Substitutions in a minibinder against a family 19 glycoside hydrolase

The binder covers a surface of loops and helices on a glycoside hydrolase family 19 catalytic domain-containing protein from Pseudomonadota, where charged and polar side chains lie among aromatic rings. All structures and outcomes here are computed predictions, and no binding has been measured.

Target sequence: MNHAKFFAAVASSLFGGRLTQPQVDGINALLAASASLPAAQVAYVFATAYHETAKTMQPIAEYGRGKGRSYGKPGRNGGQIPYGRGFVQTTWDANYERTDKELGLDGALVKNYNLLLTDTNMAAQAAVRGMVEGWYTGRKLANYFGARNDPVNARRIINGTDKAQMIAGYWSLIYKALLDAVDDAA

Starting binder, 65 residues: MKIEFTDEELGQIANRLDGLAFDGTDDNITEAEKREAKAIVRKLSRNGYEVYLDEHNNAQIRRKK

Predicted complex (target, then binder):
Amino acid sequence: MNHAKFFAAVASSLFGGRLTQPQVDGINALLAASASLPAAQVAYVFATAYHETAKTMQPIAEYGRGKGRSYGKPGRNGGQIPYGRGFVQTTWDANYERTDKELGLDGALVKNYNLLLTDTNMAAQAAVRGMVEGWYTGRKLANYFGARNDPVNARRIINGTDKAQMIAGYWSLIYKALLDAVDDAA
Amino acid sequence: MKIEFTDEELGQIANRLDGLAFDGTDDNITEAEKREAKAIVRKLSRNGYEVYLDEHNNAQIRRKK
Repeated sequence: MNHAKFFAAVASSLFGGRLTQPQVDGINALLAASASLPAAQVAYVFATAYHETAKTMQPIAEYGRGKGRSYGKPGRNGGQIPYGRGFVQTTWDANYERTDKELGLDGALVKNYNLLLTDTNMAAQAAVRGMVEGWYTGRKLANYFGARNDPVNARRIINGTDKAQMIAGYWSLIYKALLDAVDDAA
Repeated sequence: MKIEFTDEELGQIANRLDGLAFDGTDDNITEAEKREAKAIVRKLSRNGYEVYLDEHNNAQIRRKK
């Protein structure tokens, strides 16, 4: 992939013409974590992160840190509160525990949920693996992207249908940018 | 009611019921999956839970009264 062409295209279409260094770093972490995926699936990971991080492309904590939410109470892992963190807003003790196990972290994330805020590469791996394997809802990238692409219903990978059309619009722009950035010299 | 679900369990169940029980437009969901989800919704209803769509059309589960 021609990275300069890709970054120029998404900067223009999604970031008002410019990318900050943190946005570049987050995009690179997500691209590295999804390097083995088809372009349509990479585009949906990117589109989801764009929405869930409020366009910062950094792993962030949810507003209010769980205040008023069912998951916003001290949980079973050292009293830590399992509020949303990362590129896709991992919530609930069970999802933190599954992330730790599936990434082979040997309890490191369970002992420190804030690693999904401070370790950008870990946060990107968690987001990609969770969407590939259906950790959040049981729905997976492969359910919605293959011979046909369904970026609207793909919202069910993370949540119900809230903002499904808007995120599908982001997907279309990113997917075009990825296809247009295929290396011509190969 | 003989079985109690934790808030975490209700959240995880609701996330997996979304689209399976309420929305027939997702061709990526099989008819068998839809039937099983609807059976789960009926069982929850008989056991003191309400499954509903919130203002954002996301499935939620709450205890009846």

The binder's first helix lies against target Trp92, Ala94 and Asn95, and the following loop meets target Tyr144 and Arg156. Each variant is made from the best design so far, called the parent. Substitutions always refer to the binder.

The model suggests that p.Asn28Ala/p.Leu53Glu/p.His56Asp leaves affinity far lower than before. No reliable complex emerges. Alanine cannot make the hydrogen bond from loop residue Asn28 to target Asp150, and Asp56 puts an acid where histidine rested against target Asp162. Either could matter, as could Glu53 in the first strand, although the leucine it replaces has no stable target contact.

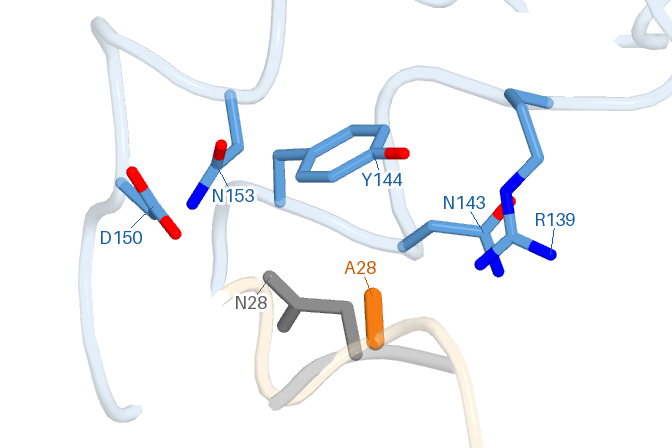
The p.Asn28Ala site with target Arg139, Tyr144 and Asp150, showing the old side chain in gray, the new one in orange and target residues in blue. Only one of the repeated predictions is pictured each time, with dashes for its possible hydrogen bonds; the text follows the consensus of the predictions, so the two can differ.

The substitutions p.Glu8Leu/p.Asp26Ser/p.Asn58Gly leave the binder's predicted hold much looser. Its placement becomes uncertain. In the parent, Glu8 in the first helix and Asp26 in the loop form salt bridges with target Arg76 and Arg156, respectively, while Asn58 in the second strand only grazes the target. Removing both charge pairs is a plausible cause.

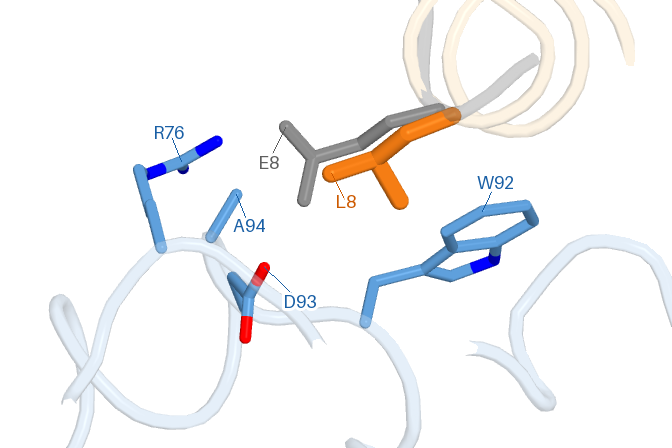
The p.Glu8Leu substitution, overlaid on the parent's pose, with target Arg76, Trp92, Asp93 and Ala94.

Against the parent, p.Gln12Ser/p.Asp26Val is predicted to make a far poorer binder. The model cannot settle on a bound position. Serine may be too short to replace the hydrogen bond from first-helix Gln12 to target Asn95, and valine cannot reproduce the polar bonds of Asp26 to target Tyr144 and Arg156.

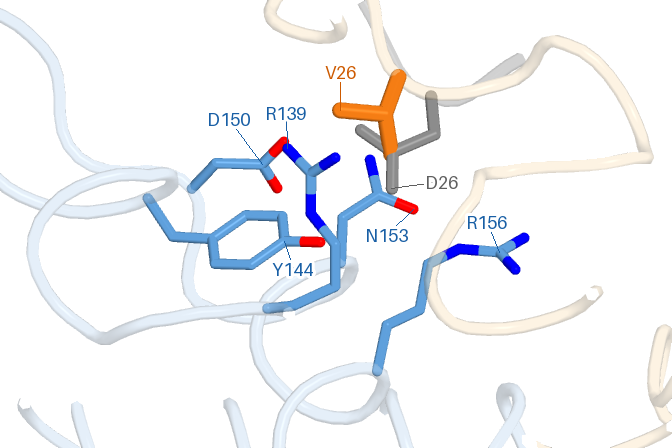
The p.Asp26Val site with target Tyr144, Asp150, Asn153 and Arg156.

The modelled grip of the p.Lys38Leu/p.His56Lys variant tightens greatly, and it becomes the parent. Position 38, in the second helix, has no lasting target contact before or after. Loop residue Lys56 lies against target Asp162 as histidine did, and its positive charge may suit that acid, although no salt bridge appears. Binder Asp18 gains contacts with target Arg156 and Asn159, while binder Arg16 leaves the like charge of target Arg98 and shifts its hydrogen bonding from the backbone of target Trp135 and Tyr136 to that of Thr137. Neither substitution can be credited alone.

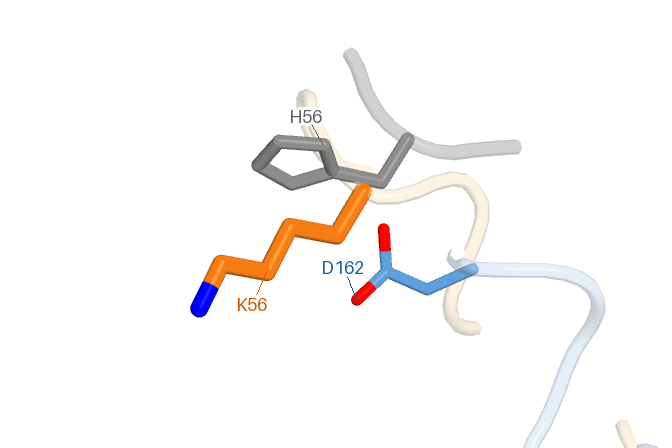
The p.His56Lys site beside target Asp162.

The binder next receives p.Lys56Asn/p.Asn58Gln, and the predicted outcome is a steep decline in binding. Asn56 scarcely reaches target Asp162. Gln58 hydrogen-bonds to target Asn159 but gives up the bond that Asn58 makes in this parent to the backbone of target Gly160. The contacts recently gained by binder Arg16 and Asp18 also disappear, suggesting a wider disturbance.

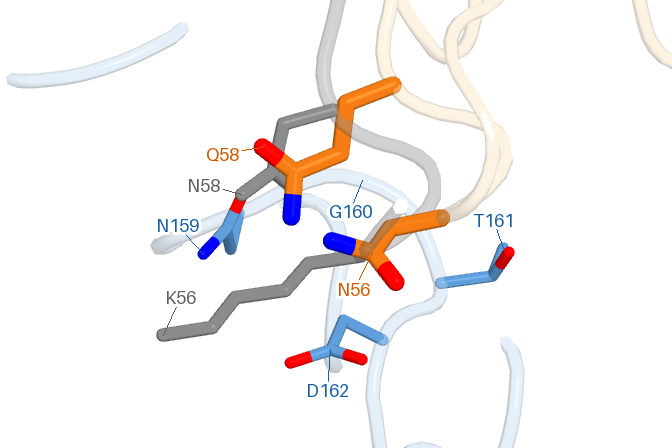
The p.Lys56Asn/p.Asn58Gln sites with target Asn159, Gly160, Thr161 and Asp162.

The model suggests that p.Leu38Lys/p.Lys56His/p.Ala59Val leaves affinity about where it was, so the parent is kept. His56 still meets target Asp162, and neither position 38 nor second-strand position 59 engages the target consistently. This variant is simply the starting design plus Val59, yet it matches the parent. The contacts do not explain why, and the result cautions against treating Leu38 or Lys56 as essential.

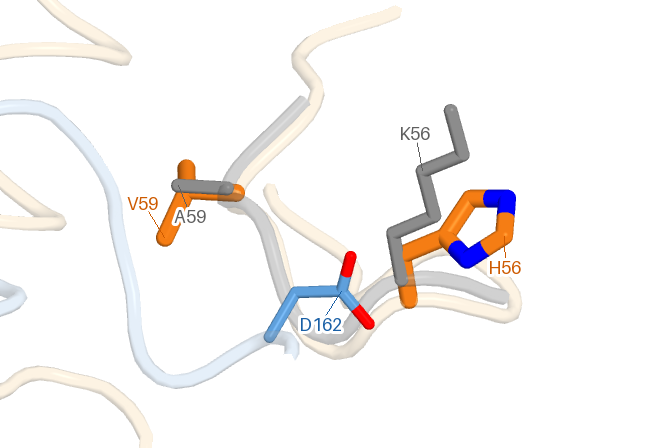
The p.Lys56His/p.Ala59Val sites with target Asp162.

With p.Asp26Leu/p.Glu33His/p.Asn58Asp, the computed hold is far looser than the parent's. No dependable arrangement is found. The substitutions remove the acids that pair with target Arg156 and, from the second helix, target Arg139. Asp58 also adds negative charge near target Asp162, which may compound the loss.

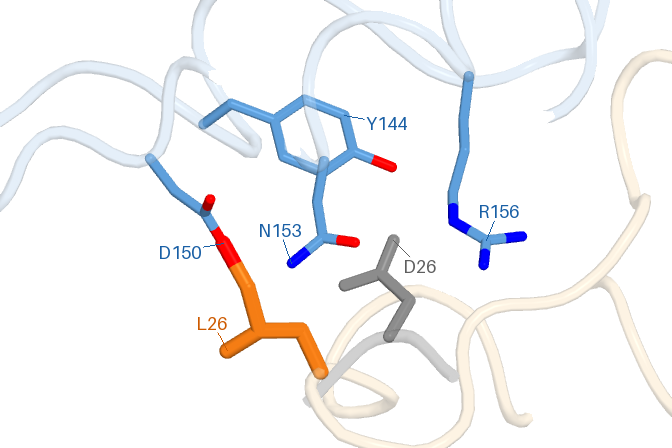
The p.Asp26Leu site with target Tyr144, Asp150, Asn153 and Arg156.

Relative to the parent, p.Asp7Arg/p.Ile29Arg/p.Asn58Glu is expected to bind much more poorly. Its contacts cannot be assigned, but repulsion is a reasonable inference. In the parent, first-helix Asp7 pairs with target Lys73 and loop residue Ile29 leans on target Arg139, so both new arginines would face positive charges.

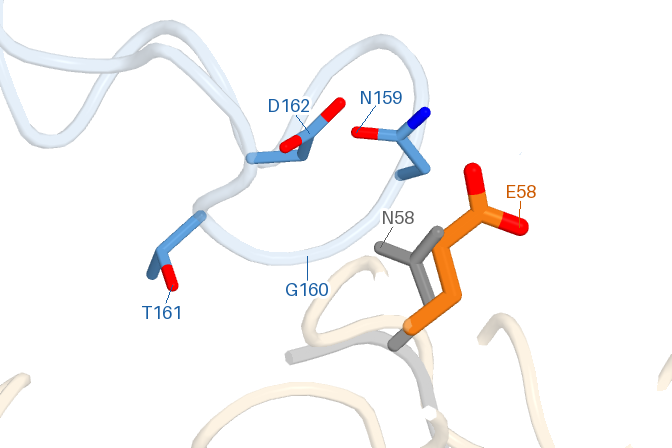
The p.Asn58Glu substitution, overlaid on the parent's pose, with target Asn159 through Asp162.

The predicted grip of the p.Glu8Met/p.Gln12Ser variant loosens sharply. The binder has no well-defined position. Methionine could in principle cover target Trp92, but it cannot replace the bonds from Glu8 to target Arg76 and the backbone of target Asp93 and Ala94. Shortening Gln12 may contribute too.

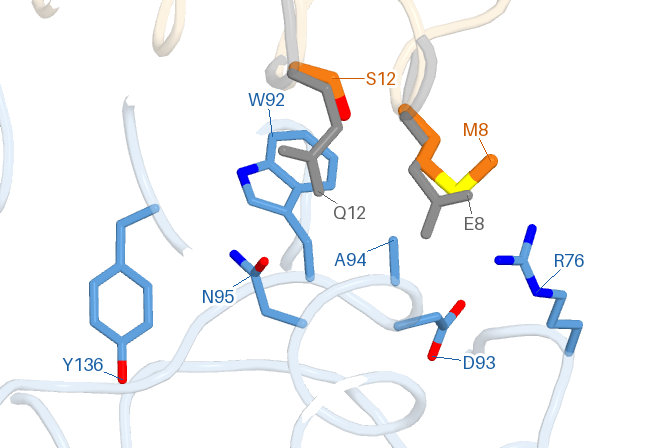
The p.Glu8Met/p.Gln12Ser sites with target Arg76, Trp92 and Asn95.

Another variant carries p.Glu8Ile/p.Gly11Leu/p.Gln12Tyr, and the computed outcome is a large decline in binding. The complex is again unresolved. Besides removing the Glu8 carboxylate, these substitutions add bulk to the first helix where Gly11 skims target Trp92, so crowding is possible.

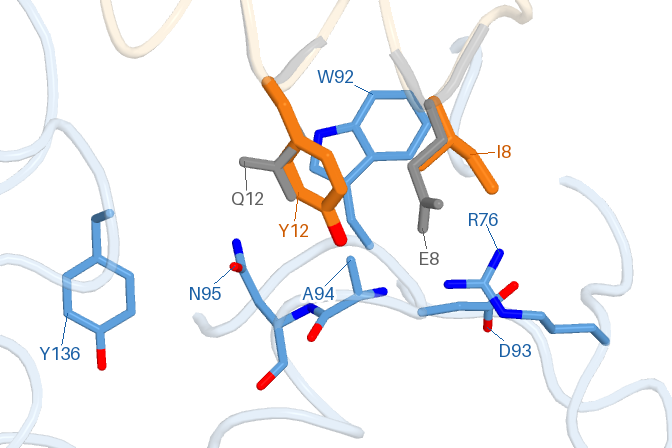
The p.Glu8Ile/p.Gln12Tyr substitutions, overlaid on the parent's pose, with target Arg76, Trp92, Asn95 and Tyr136.

The model suggests that p.Asp26Met/p.Asp27Ala/p.Asn57Leu leaves affinity far below the parent's. It offers no trustworthy placement. Binder Asp27 in the loop and Asn57 in the second strand make only marginal contact in the parent, so loss of the Asp26 bonds is the likeliest explanation, though it is not isolated.

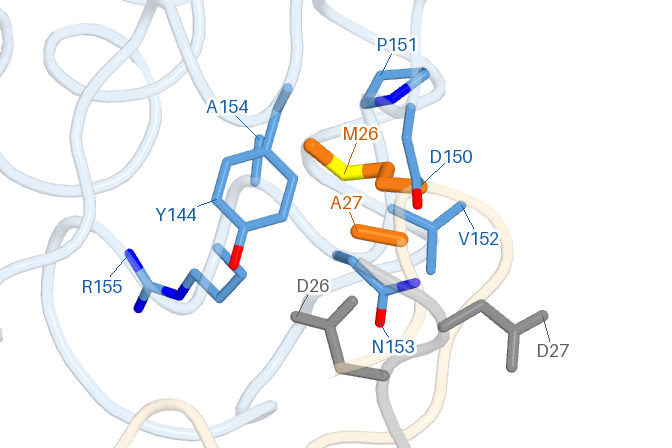
The p.Asp26Met/p.Asp27Ala substitutions, overlaid on the parent's pose, with target Tyr144, Asp150 and Asn153.

The pair p.Asp23Glu/p.Asp26Leu leaves the modelled hold much looser. In the parent, both loop aspartates form salt bridges with target Arg156. Glu23 keeps the charge but loses steady contact, while Leu26 settles against target Asn153 and Thr161 without polar bonds. Binder Thr25 also loses its hydrogen bond to that arginine, and the new packing apparently cannot compensate.

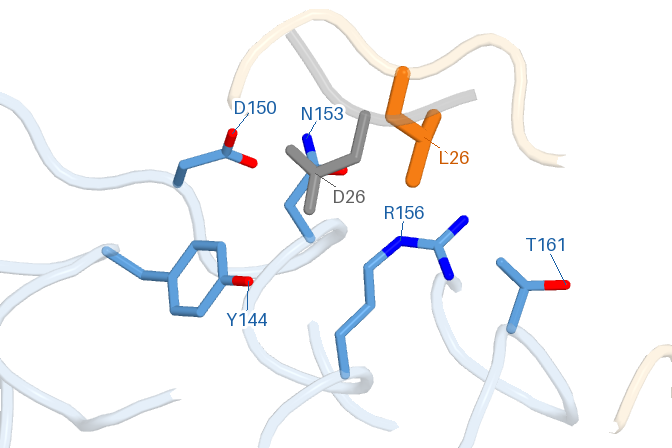
The p.Asp26Leu site with target Tyr144, Asn153, Arg156 and Thr161.

Against the parent, p.Asp7Ser/p.Asp18Ala/p.Asp26Glu is predicted to give a much weaker binder. Its docking is uncertain. Ser7 lacks the charge to pair with target Lys73, and Ala18 truncates a first-helix side chain that meets target Asn159 and Gly160. Glu26 may be too long for its site, but the other losses could suffice.

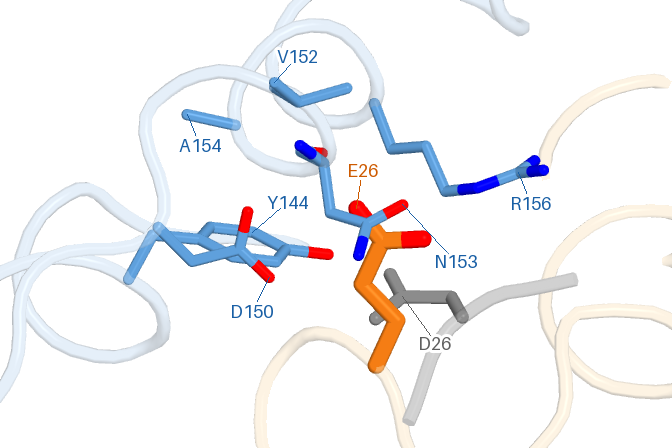
The p.Asp26Glu substitution, overlaid on the parent's pose, with target Tyr144, Asn153 and Arg156.

The computed grip of the p.Gly11Ser/p.Asn15Val/p.Ala21Ile variant loosens greatly. In the first helix, Ser11 gains a hydrogen bond to target Trp92 and Val15 rests on target Thr137. However, Ile21 in the loop loses alanine's contact with target Arg156, and binder Asp7 and Gln12 lose their bonds to target Lys73 and Asn95. The local gains may come at the cost of displacing the helix.

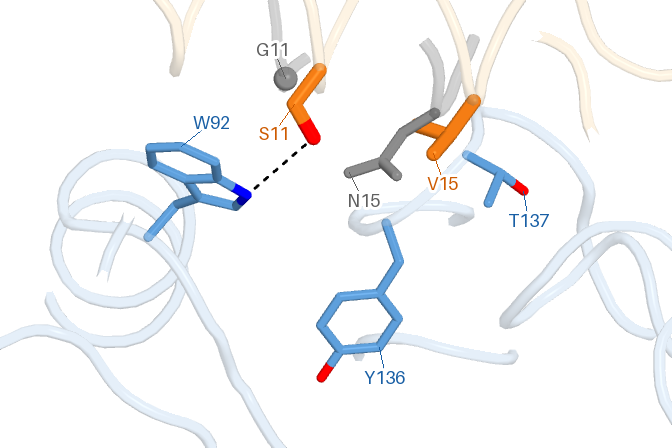
The p.Gly11Ser/p.Asn15Val sites with target Trp92, Tyr136 and Thr137.

The binder then receives p.Gln12Met/p.Asn15Lys/p.Phe22Leu, and the predicted outcome is an improvement in binding, making this variant the parent. Met12 trades the hydrogen bond to target Asn95 for packing against both that residue and target Trp92, whose ring suits a flexible, nonpolar side chain. Where Asn15 only brushed the surface, the longer Lys15 hydrogen-bonds to target Asn159 and the backbone of target Ile158. Loop position 22 remains without a stable contact, and binder Asn57 gains a hydrogen bond to target Thr161. The contacts point to Met12 and Lys15 without separating their effects.

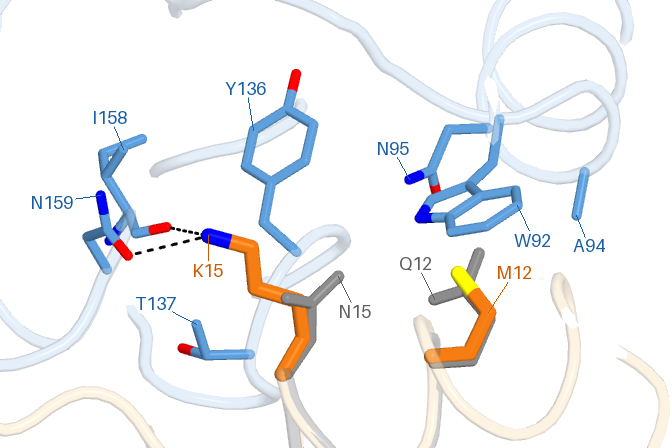
The p.Gln12Met/p.Asn15Lys sites with target Trp92, Asn95, Ile158 and Asn159.

The model suggests that p.Met12Phe/p.Asp26Gln leaves affinity far lower than in this new parent. Phe12 contacts target Ala94 and Asn95 but not Trp92. Gln26 preserves the packing and the hydrogen bond to target Tyr144 but lacks the salt bridge to target Arg156, which suggests that charge matters here. Binder Asp7, Asn28 and Ile29 also lose contacts.

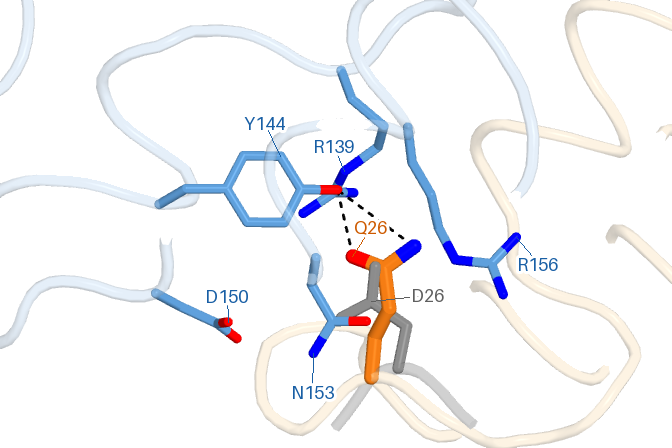
The p.Asp26Gln site with target Arg139, Tyr144, Asn153 and Arg156.

The best design overall carries p.Gln12Met/p.Asn15Lys/p.Phe22Leu/p.Lys38Leu/p.His56Lys. It is predicted to bind far better than the starting design, with a confidently modelled interface.

Final sequence: MKIEFTDEELGMIAKRLDGLALDGTDDNITEAEKREALAIVRKLSRNGYEVYLDEKNNAQIRRKK

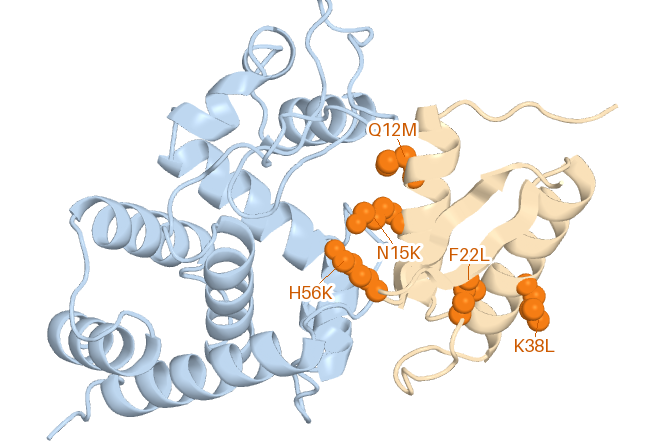
The whole final complex, with the target in pale blue, the binder in pale orange and side chains that differ from the start as orange spheres.

The predictions favor a binder that presents acids to this target's basic residues: Asp7 to target Lys73, Glu8 to target Arg76, Glu33 to target Arg139, and Asp23 and Asp26 to target Arg156. The case is strongest for Asp26 and Glu8, since every variant replacing either fares far worse, though always with other substitutions present. Along the first helix, the favored combination is a flexible, nonpolar Met12 against target Trp92 and a long hydrogen-bond donor, Lys15, reaching target Ile158 and Asn159. Elsewhere, the model favors short amides at binder positions 28 and 58, bonded to target Asp150 and the Gly160 backbone, and accepts lysine or histidine at position 56 beside target Asp162.

On the same evidence, the changes to avoid are neutralizing or reversing the interface acids, lengthening Asp23 or Asp26, placing acids at binder positions 56 or 58, enlarging Gly11 or Ala21, and putting serine or an aromatic ring at position 12.